# A nanobody interface with a Streptomyces PRC-barrel protein

## The starting design and how it sits

The starting design is a nanobody (VHH) modelled with its CDR2 and CDR3 loops against a PRC-barrel domain containing protein from Streptomyces. All structures and binding effects described here are computed predictions, not measurements.

Target sequence, possibly a single domain of the protein: MTYRAGVWVFDRASGRVGKVLRDGEGPDRVLIMSASGIAWQAEAVGLRLATPAERASADDGRVEG

Starting nanobody sequence: QVQLQESGGGLVQAGGSLRLSCAASGRTSSIYNMGWFRQAPGKEREFVATVLLSDGLTVYADFVKGRFTLSRDNAKNMVYLQMNSLKPEDTAVYYCGASKHRLLVIPERYYDYWGQGTQVTVSS

Backbone model:
């Protein structure tokens, strides 16, 4: 599944929720940013859309540890 | 400790270009992010661009829209901000920042070290 910028996803590999910024470096990578402003690359196949509850928790602006 | 020194600021006409440099010295093995922020008079400091030094992953603020390019030379502990198609709205003091955080970070609160800033003035 291809995810466009602005969509909230759950990254199974890291257990993290974030918003897609753009394609990552490489054809199967996606760049994601958490609500707290931490960014990372994820494998596209490991992503799914975030649930409403997951998105609501991410939007509280907490800094992730 | 890490010290950051910016250079390359100045006065330029709209549509012009400038290249900012930031040299890191000291315990540079402890930093993983280097980036640029800017602050115009009466405004809050805002993110411009940052790079994760381990793999070169780079993120730009939306207002950049391809006009600026961040590059690095890890051997020299340098990052460069090539600024093209400059607008009067780009007038600001530009600050180099560095972070010990191991993932790419965007908000300024994650940046541990700062340079003194270099003035960029774009005249119409």
């Amino acid at each position: 599944m291809t995810y466009r910028a602005g969509v909230w996803v759950f990254d199974r590999a890291s257990g993290r929720v974030g918003k897609v910024l753009r394609d990552g470096e490489g054809p199967d990578r996606v760049l994601i940013m958490s609500a707290s402003g931490i960014a990372w690359q994820a494998e596209a196949v490991g992503l799914r859309l975030a649930t409403p509850a997951e998105r609501a928790s991410a939007d509280d602006g907490r800094v992730e540890g | 400790q890490v010290q950051l020194q910016e250079s390359g600021g100045g006065l330029v006409q709209a549509g012009g270009s400038l290249r900012l440099s930031c040299a890191a010295s000291g315990r540079t093995s402890s930093i993983y992010n280097m980036g640029w922020f800017r602050q115009a008079p009466g405004k809050e400091r805002e993110f411009v661009a940052t790079v994760l030094l381990s793999d070169g992953l780079t993120v730009y603020a939306d207002f950049v829209k391809g006009r600026f390019t961040l590059s690095r030379d890890n051997a020299k502990n340098m990052v460069y901000l090539q600024m093209n198609s400059l607008k009067p709205e780009d007038t600001a003091v530009y600050y180099c920042g560095a972070s010990k955080h191991r993932l790419l970070v965007i908000p300024e609160r994650y940046y541990d070290y700062w340079g003194q800033g270099t003035q960029v003035t774009v005249s119409s």

Residues are numbered sequentially along each chain, not by an antibody scheme, and belong to the binder unless assigned to the target.

In CDR3, Leu104 and Ile106 form backbone hydrogen bonds with target Ala39 and Gly37, respectively, and lie against target Ala39 and Met33. His101 and Leu103 meet target Ile38, Pro107 rests on target Gly37, and Arg109 and Tyr110 hydrogen-bond to the backbone of target Ser36. In CDR2, Leu57 lies against target Leu31 and Gln41, Val59 also meets that leucine, and Thr58 makes a backbone hydrogen bond to target Arg22.

## CDR3 beside the target loop at Ala35 and Ser36

The first mutant carries P107R, and predicted binding improves. Where proline rests only on target Gly37, arginine lies along target Ser36 and Gly37 and hydrogen-bonds to the backbone of target Ala35. Ile106 also gains packing against target Gly37. A long hydrogen-bond donor plausibly suits the exposed backbone of this loop. The mutant becomes the current lead.

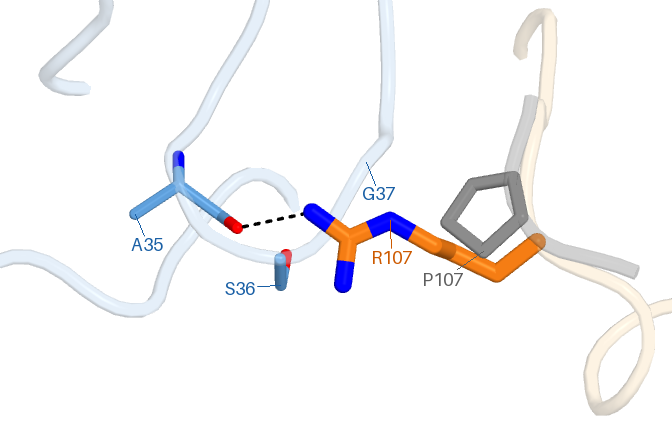
P107R beside target Ala35, Ser36 and Gly37, with the old side chain in gray, the new one in orange and target residues in blue. Throughout, dashed lines are the polar contacts of just the one model drawn; the text goes by what most predictions agree on, which may be fewer bonds.

The I106L mutant is predicted to bind about as strongly as the current lead. Leucine keeps the contact with target Met33 and the backbone bond to target Gly37 but no longer packs against that glycine, while Val59 picks up contact with target Leu31. The two isomers appear to serve similarly, and the mutation is not carried forward.

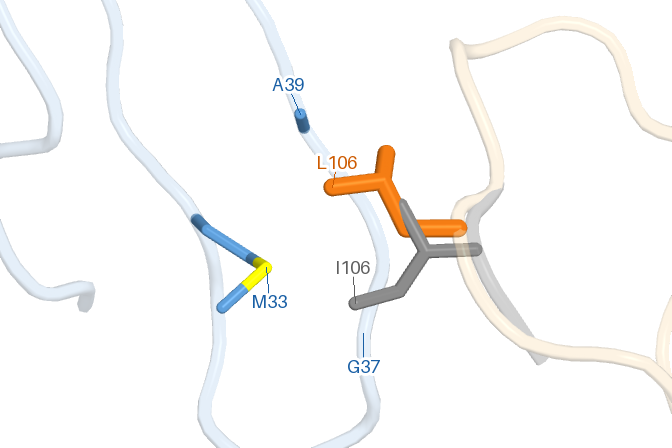
I106L beside target Met33, Gly37 and Ala39.

In the Y110Q mutant, the modelled association is far weaker than in the current lead. Tyr110 hydrogen-bonds to the backbone of target Ser36 and lies against target Ser36 and Ile38, whereas glutamine yields no reliable model of the complex. Glutamine can also donate a hydrogen bond, so the reach or flat surface of the ring probably matters.

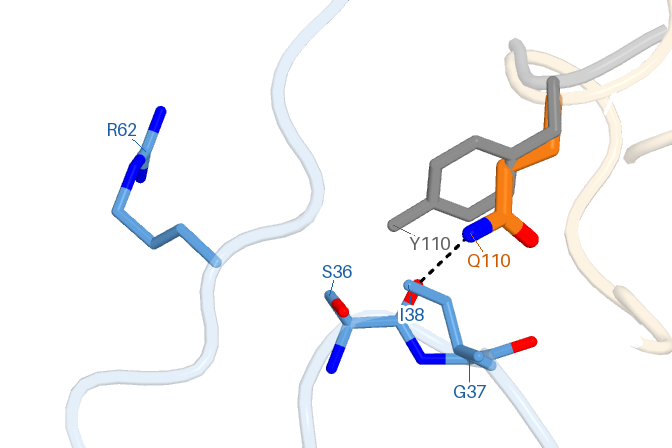
Y110Q with target Ser36, Gly37, Ile38 and Arg62.

The binder with Y110A is expected to underperform the current lead by a wide margin. Alanine removes both the hydroxyl and the ring from beside target Ser36 and Ile38, and the nanobody can no longer be placed with confidence. This suggests that the tyrosine supplies something a small nonpolar group cannot. Tyr110 stays.

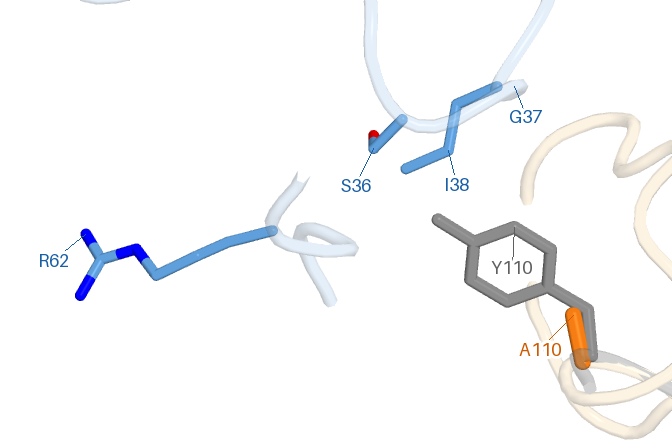
Y110A with target Ser36, Gly37, Ile38 and Arg62.

For predicted binding, I106L together with R107I is harmful. Leu106 again keeps target Met33 and the backbone bond to target Gly37. Ile107 only grazes target Ser36 and Gly37 and loses the hydrogen bond to target Ala35, while Arg109 loses its own to target Ser36. Since I106L alone is about neutral, R107I is the likelier cause. Neither is kept.

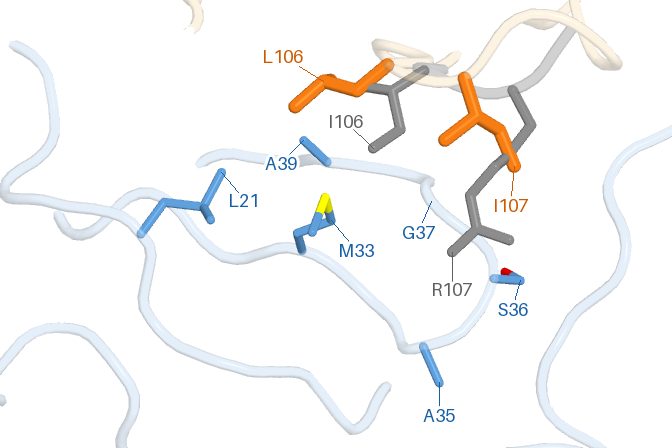
I106L and R107I near target Met33, Ala35, Ser36 and Gly37.

## The CDR2 patch and the flanks of CDR3

Once L57Y is introduced, the computed interaction weakens sharply. In the current lead, Leu57 sits against target Glu25, Leu31 and Gln41, but with tyrosine no dependable arrangement emerges. The site may lack room for a long, rigid ring, and leucine is retained.

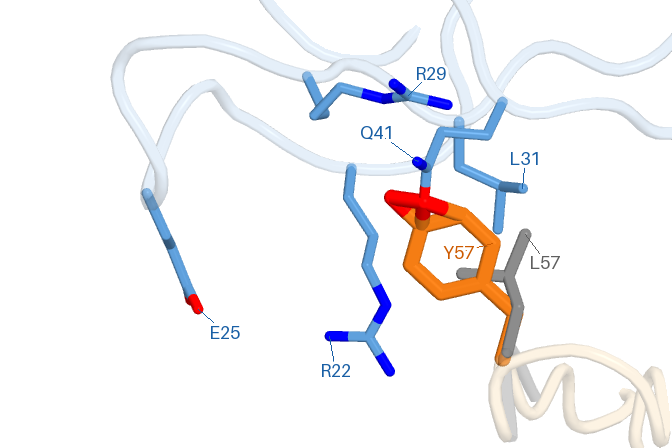
L57Y among target Arg22, Glu25, Arg29, Leu31 and Gln41.

The next mutation is R107V, and predicted binding worsens. Valine merely brushes target Ser36 and Gly37, and its side chain cannot replace the hydrogen bond to target Ala35. As with isoleucine, a branched hydrocarbon seems to offer this loop little. Arg107 stays.

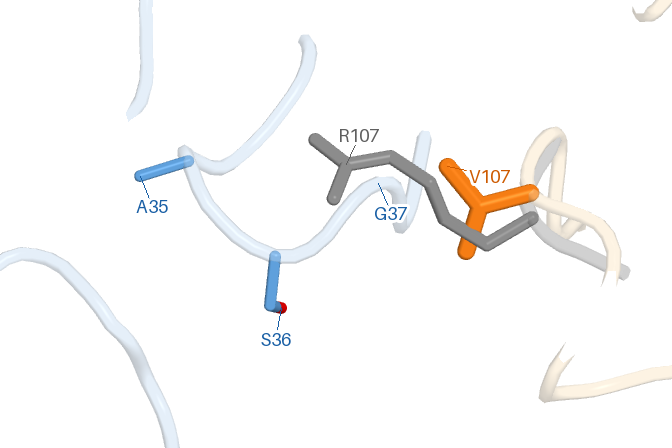
R107V beside target Ala35, Ser36 and Gly37.

The L103E mutant is predicted to bind more strongly than the current lead. Leucine touches target Ile38 and Trp40; glutamate gives up the tryptophan, keeps the isoleucine and forms a salt bridge with target Arg16. Val59 also gains contact with target Leu21. Pairing the charges probably outweighs the lost hydrophobic contact. This mutant, carrying L103E and P107R, becomes the current lead.

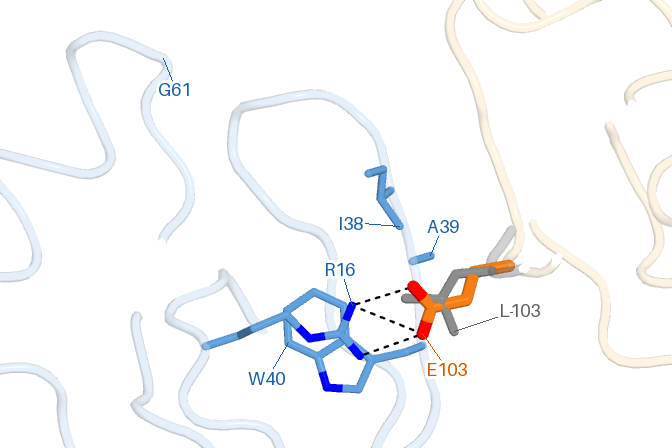
L103E with target Arg16, Ile38, Ala39 and Trp40.

In the L57W mutant, the modelled association is much weaker than in the current lead. The fit of leucine against target Glu25, Leu31 and Gln41 gives way to a complex too uncertain to interpret. Together with the tyrosine result, this suggests that the patch accepts large aromatic groups poorly. Leu57 remains.

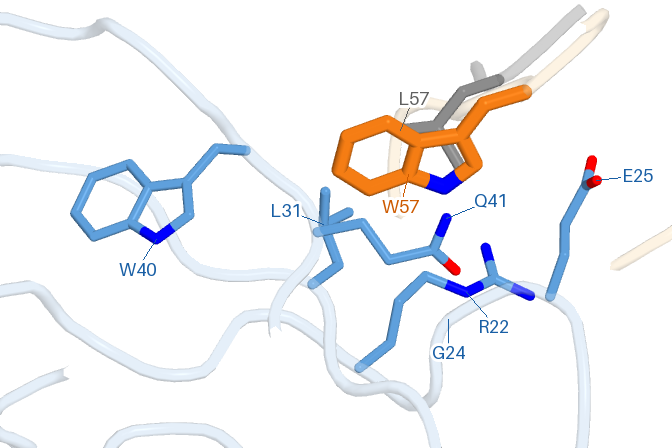
L57W among target Arg22, Glu25, Leu31, Trp40 and Gln41.

## Backbone hydrogen bonds across the interface

The binder with L104F and R107S is expected to fall far short of the current lead. Leu104 normally pairs with target Ala39 and Arg107 reaches target Ala35, but the double mutant has no trustworthy placement. Phenylalanine may crowd the strand, and serine may be too short for the loop. Their effects cannot be separated, and both are discarded.

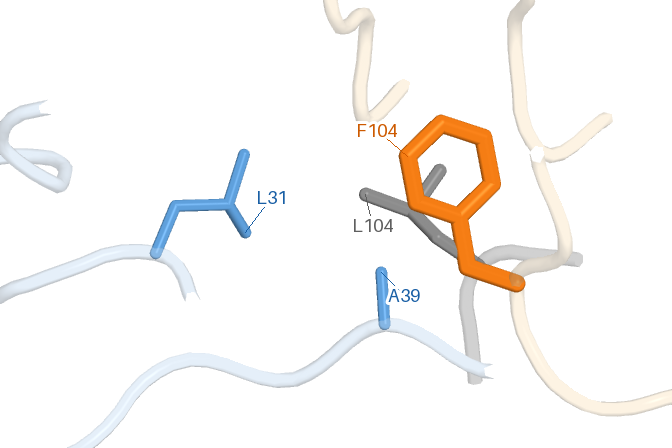
L104F beside target Leu31 and Ala39.

For predicted binding, R109H is essentially inconsequential. Arginine hydrogen-bonds to the backbone of target Ser36, whereas histidine makes no persistent contact with the target. That bond therefore appears dispensable, perhaps because Arg107 and Tyr110 engage the same loop. The current lead keeps Arg109.

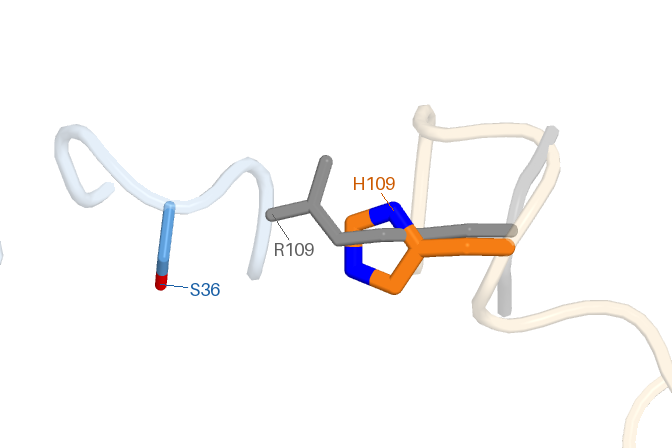
R109H beside target Ser36.

Once T58S is introduced, the computed interaction persists at about the same strength. Serine makes the same backbone hydrogen bond to target Arg22 as threonine, which probably explains why the missing methyl group matters so little at this CDR2 position. The mutation is not adopted.

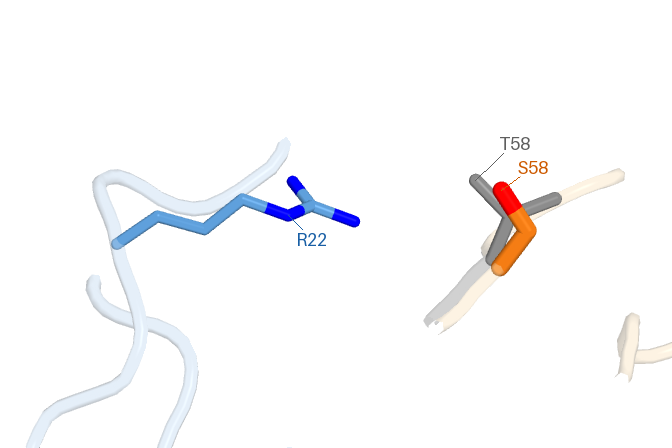
T58S beside target Arg22.

## CDR3 along the target strand from Gly37 to Gln41

With L104Y, the predicted consequence is that binding worsens. Tyrosine preserves the backbone bond and packing with target Ala39 and also reaches target Leu31 and Trp40. In CDR2, Asp55 gains a hydrogen bond to target Gln41, but Leu57 loses its contacts with target Leu31 and Gln41. The ring seems to compete with Leu57 for the same surface, so its added contacts come at a net cost. Leu104 stays.

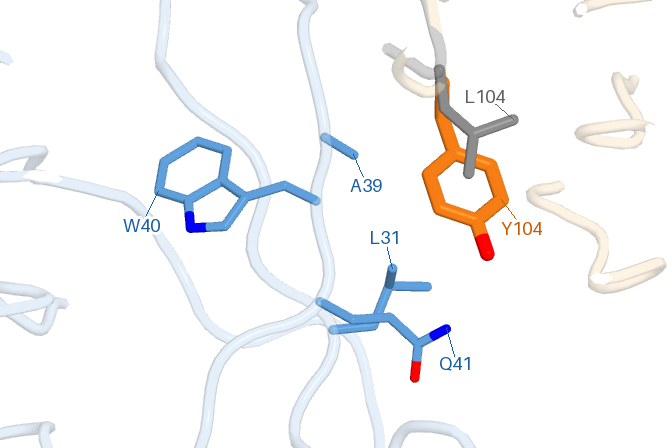
L104Y with target Leu31, Ala39, Trp40 and Gln41.

The V105Y mutant is predicted to bind far more weakly than the current lead. Val105 only skims target Gly37 and Ile38, yet tyrosine leaves the complex without a credible geometry. Such light contacts do not explain the loss, although a bulky ring could disturb the shape of CDR3. Valine is retained.

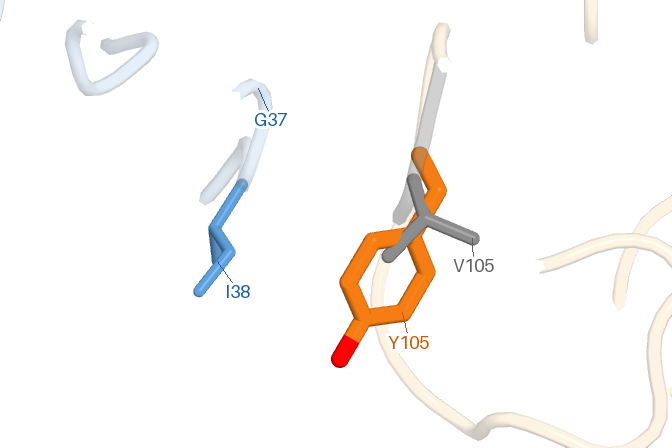
V105Y beside target Gly37 and Ile38.

In the mutant combining H101N and E103L, the modelled association is much weaker than in the current lead. Asn101 leaves target Ile38 and scarcely reaches target Glu64. Leu103 still meets target Ile38 but forfeits the salt bridge to target Arg16. Tyr110 also loses target Ile38, and Leu57 exchanges target Glu25 for target Trp40. Undoing L103E presumably explains part of the loss, and its size suggests that H101N adds to it. Neither is kept.

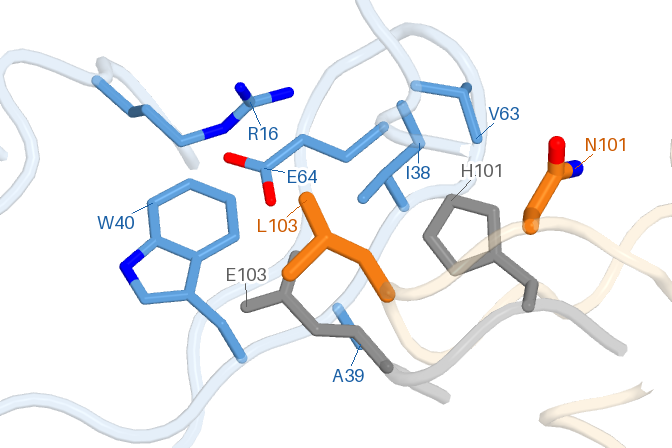
H101N and E103L near target Arg16, Ile38, Trp40 and Glu64.

The binder with L104W is expected to underperform the current lead severely. Leucine sits against target Ala39 with their backbones bonded, while tryptophan gives no well-defined complex. In keeping with the other aromatic substitutions here, the space beside the strand appears limited. The mutation is set aside.

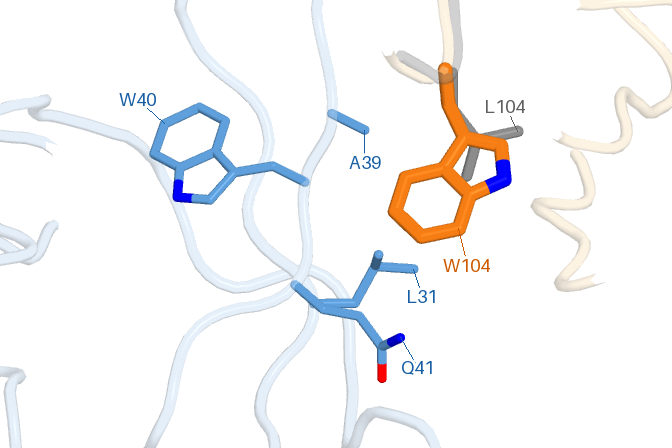
L104W with target Leu31, Ala39, Trp40 and Gln41.

For predicted binding, Y110K is very harmful. The tyrosine that spans target Ser36 and Ile38 becomes a flexible, charged chain, and the binding mode turns uncertain. Lysine has both length and a hydrogen-bond donor, which strengthens the inference that the ring itself is important. Tyr110 remains.

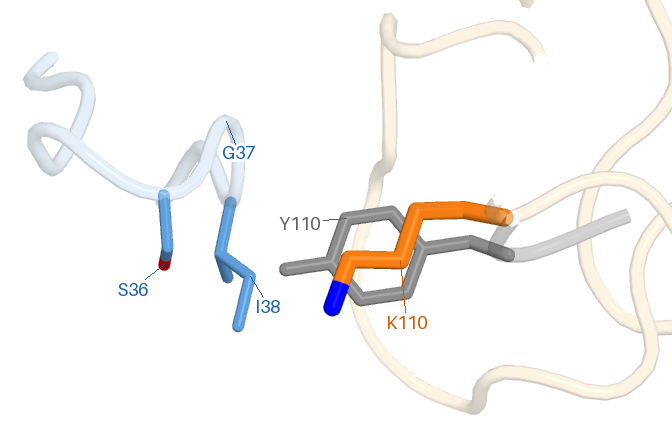
Y110K beside target Ser36, Gly37 and Ile38.

Once L104I and I106V are introduced, the computed interaction strengthens. Ile104 retains the packing and backbone bond with target Ala39, and Val106 still lies against target Met33 and Gly37, bonded to the glycine backbone. The unchanged contacts do not account for the gain. Beta-branching at 104 may favor an extended backbone, or the smaller residue at 106 may fit more neatly, but neither mutation is tested alone. Both enter the current lead.

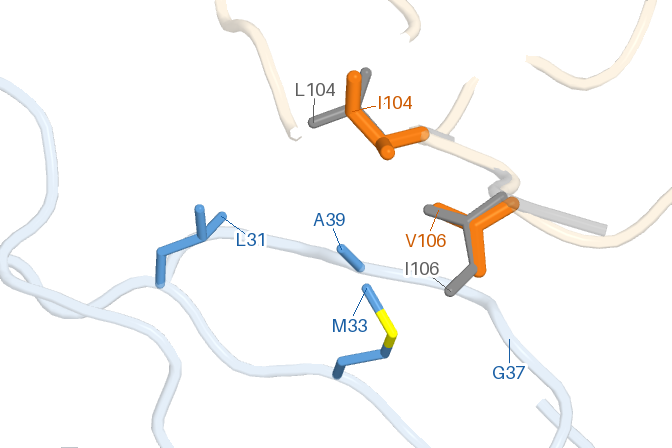
L104I and I106V with target Leu31, Met33, Gly37 and Ala39.

The next mutant pairs I104T with V106I, and predicted binding worsens greatly. Both positions keep their contacts, with target Ala39 at 104 and target Met33 and Gly37 at 106, although Val59 loses target Leu21. The contacts thus explain little. Because Ile106 is tolerated in earlier leads, suspicion falls mainly on threonine, which is beta-branched like isoleucine but smaller and more polar. Neither mutation is kept.

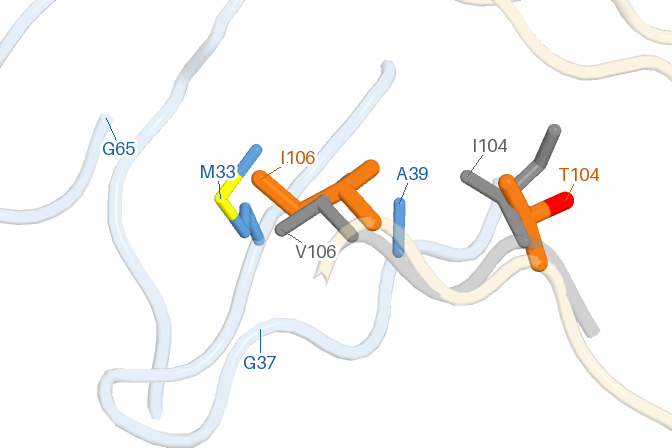
I104T and V106I with target Met33, Gly37 and Ala39.

## The whole interface

The best design overall carries L103E, L104I, I106V and P107R. It is predicted to bind far better than the starting nanobody, and its interface is modelled with confidence.

Final nanobody sequence: QVQLQESGGGLVQAGGSLRLSCAASGRTSSIYNMGWFRQAPGKEREFVATVLLSDGLTVYADFVKGRFTLSRDNAKNMVYLQMNSLKPEDTAVYYCGASKHREIVVRERYYDYWGQGTQVTVSS

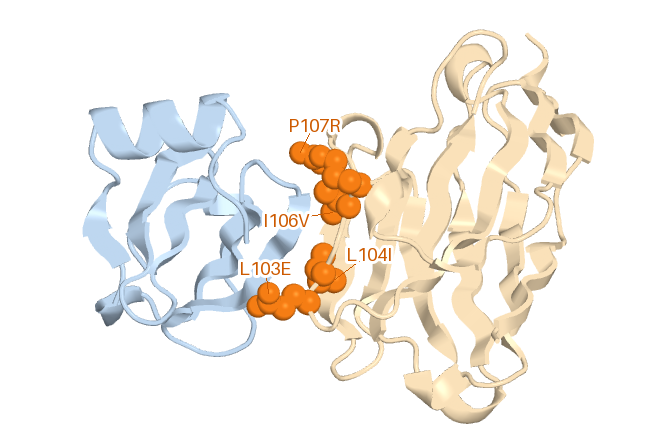
The final complex, with the target in pale blue, the binder in pale orange and side chains that differ from the start as orange spheres.

The predictions favor a binder whose CDR3 pairs its backbone with target Gly37 and Ala39 and presents compact aliphatic side chains there, with Ile104 and Val106 the best combination tried. On either side they favor polar partners: glutamate at 103 for target Arg16, and arginine at 107 for the backbone of target Ala35. Tyrosine at 110, spanning target Ser36 to Ile38, is strongly preferred to glutamine, alanine or lysine, and His101 is probably worth keeping against target Ile38. In CDR2, they favor leucine at 57 against target Glu25, Leu31 and Gln41. Positions 58 and 109 appear more forgiving, accepting serine and histidine, respectively.

The same predictions argue against large aromatic residues at 57, 104 and 105, branched hydrophobic residues at 107 and, less certainly, a small polar residue at 104. On this target, modelled binding benefits from modest side chains along the strand and well-placed polar groups at its margins.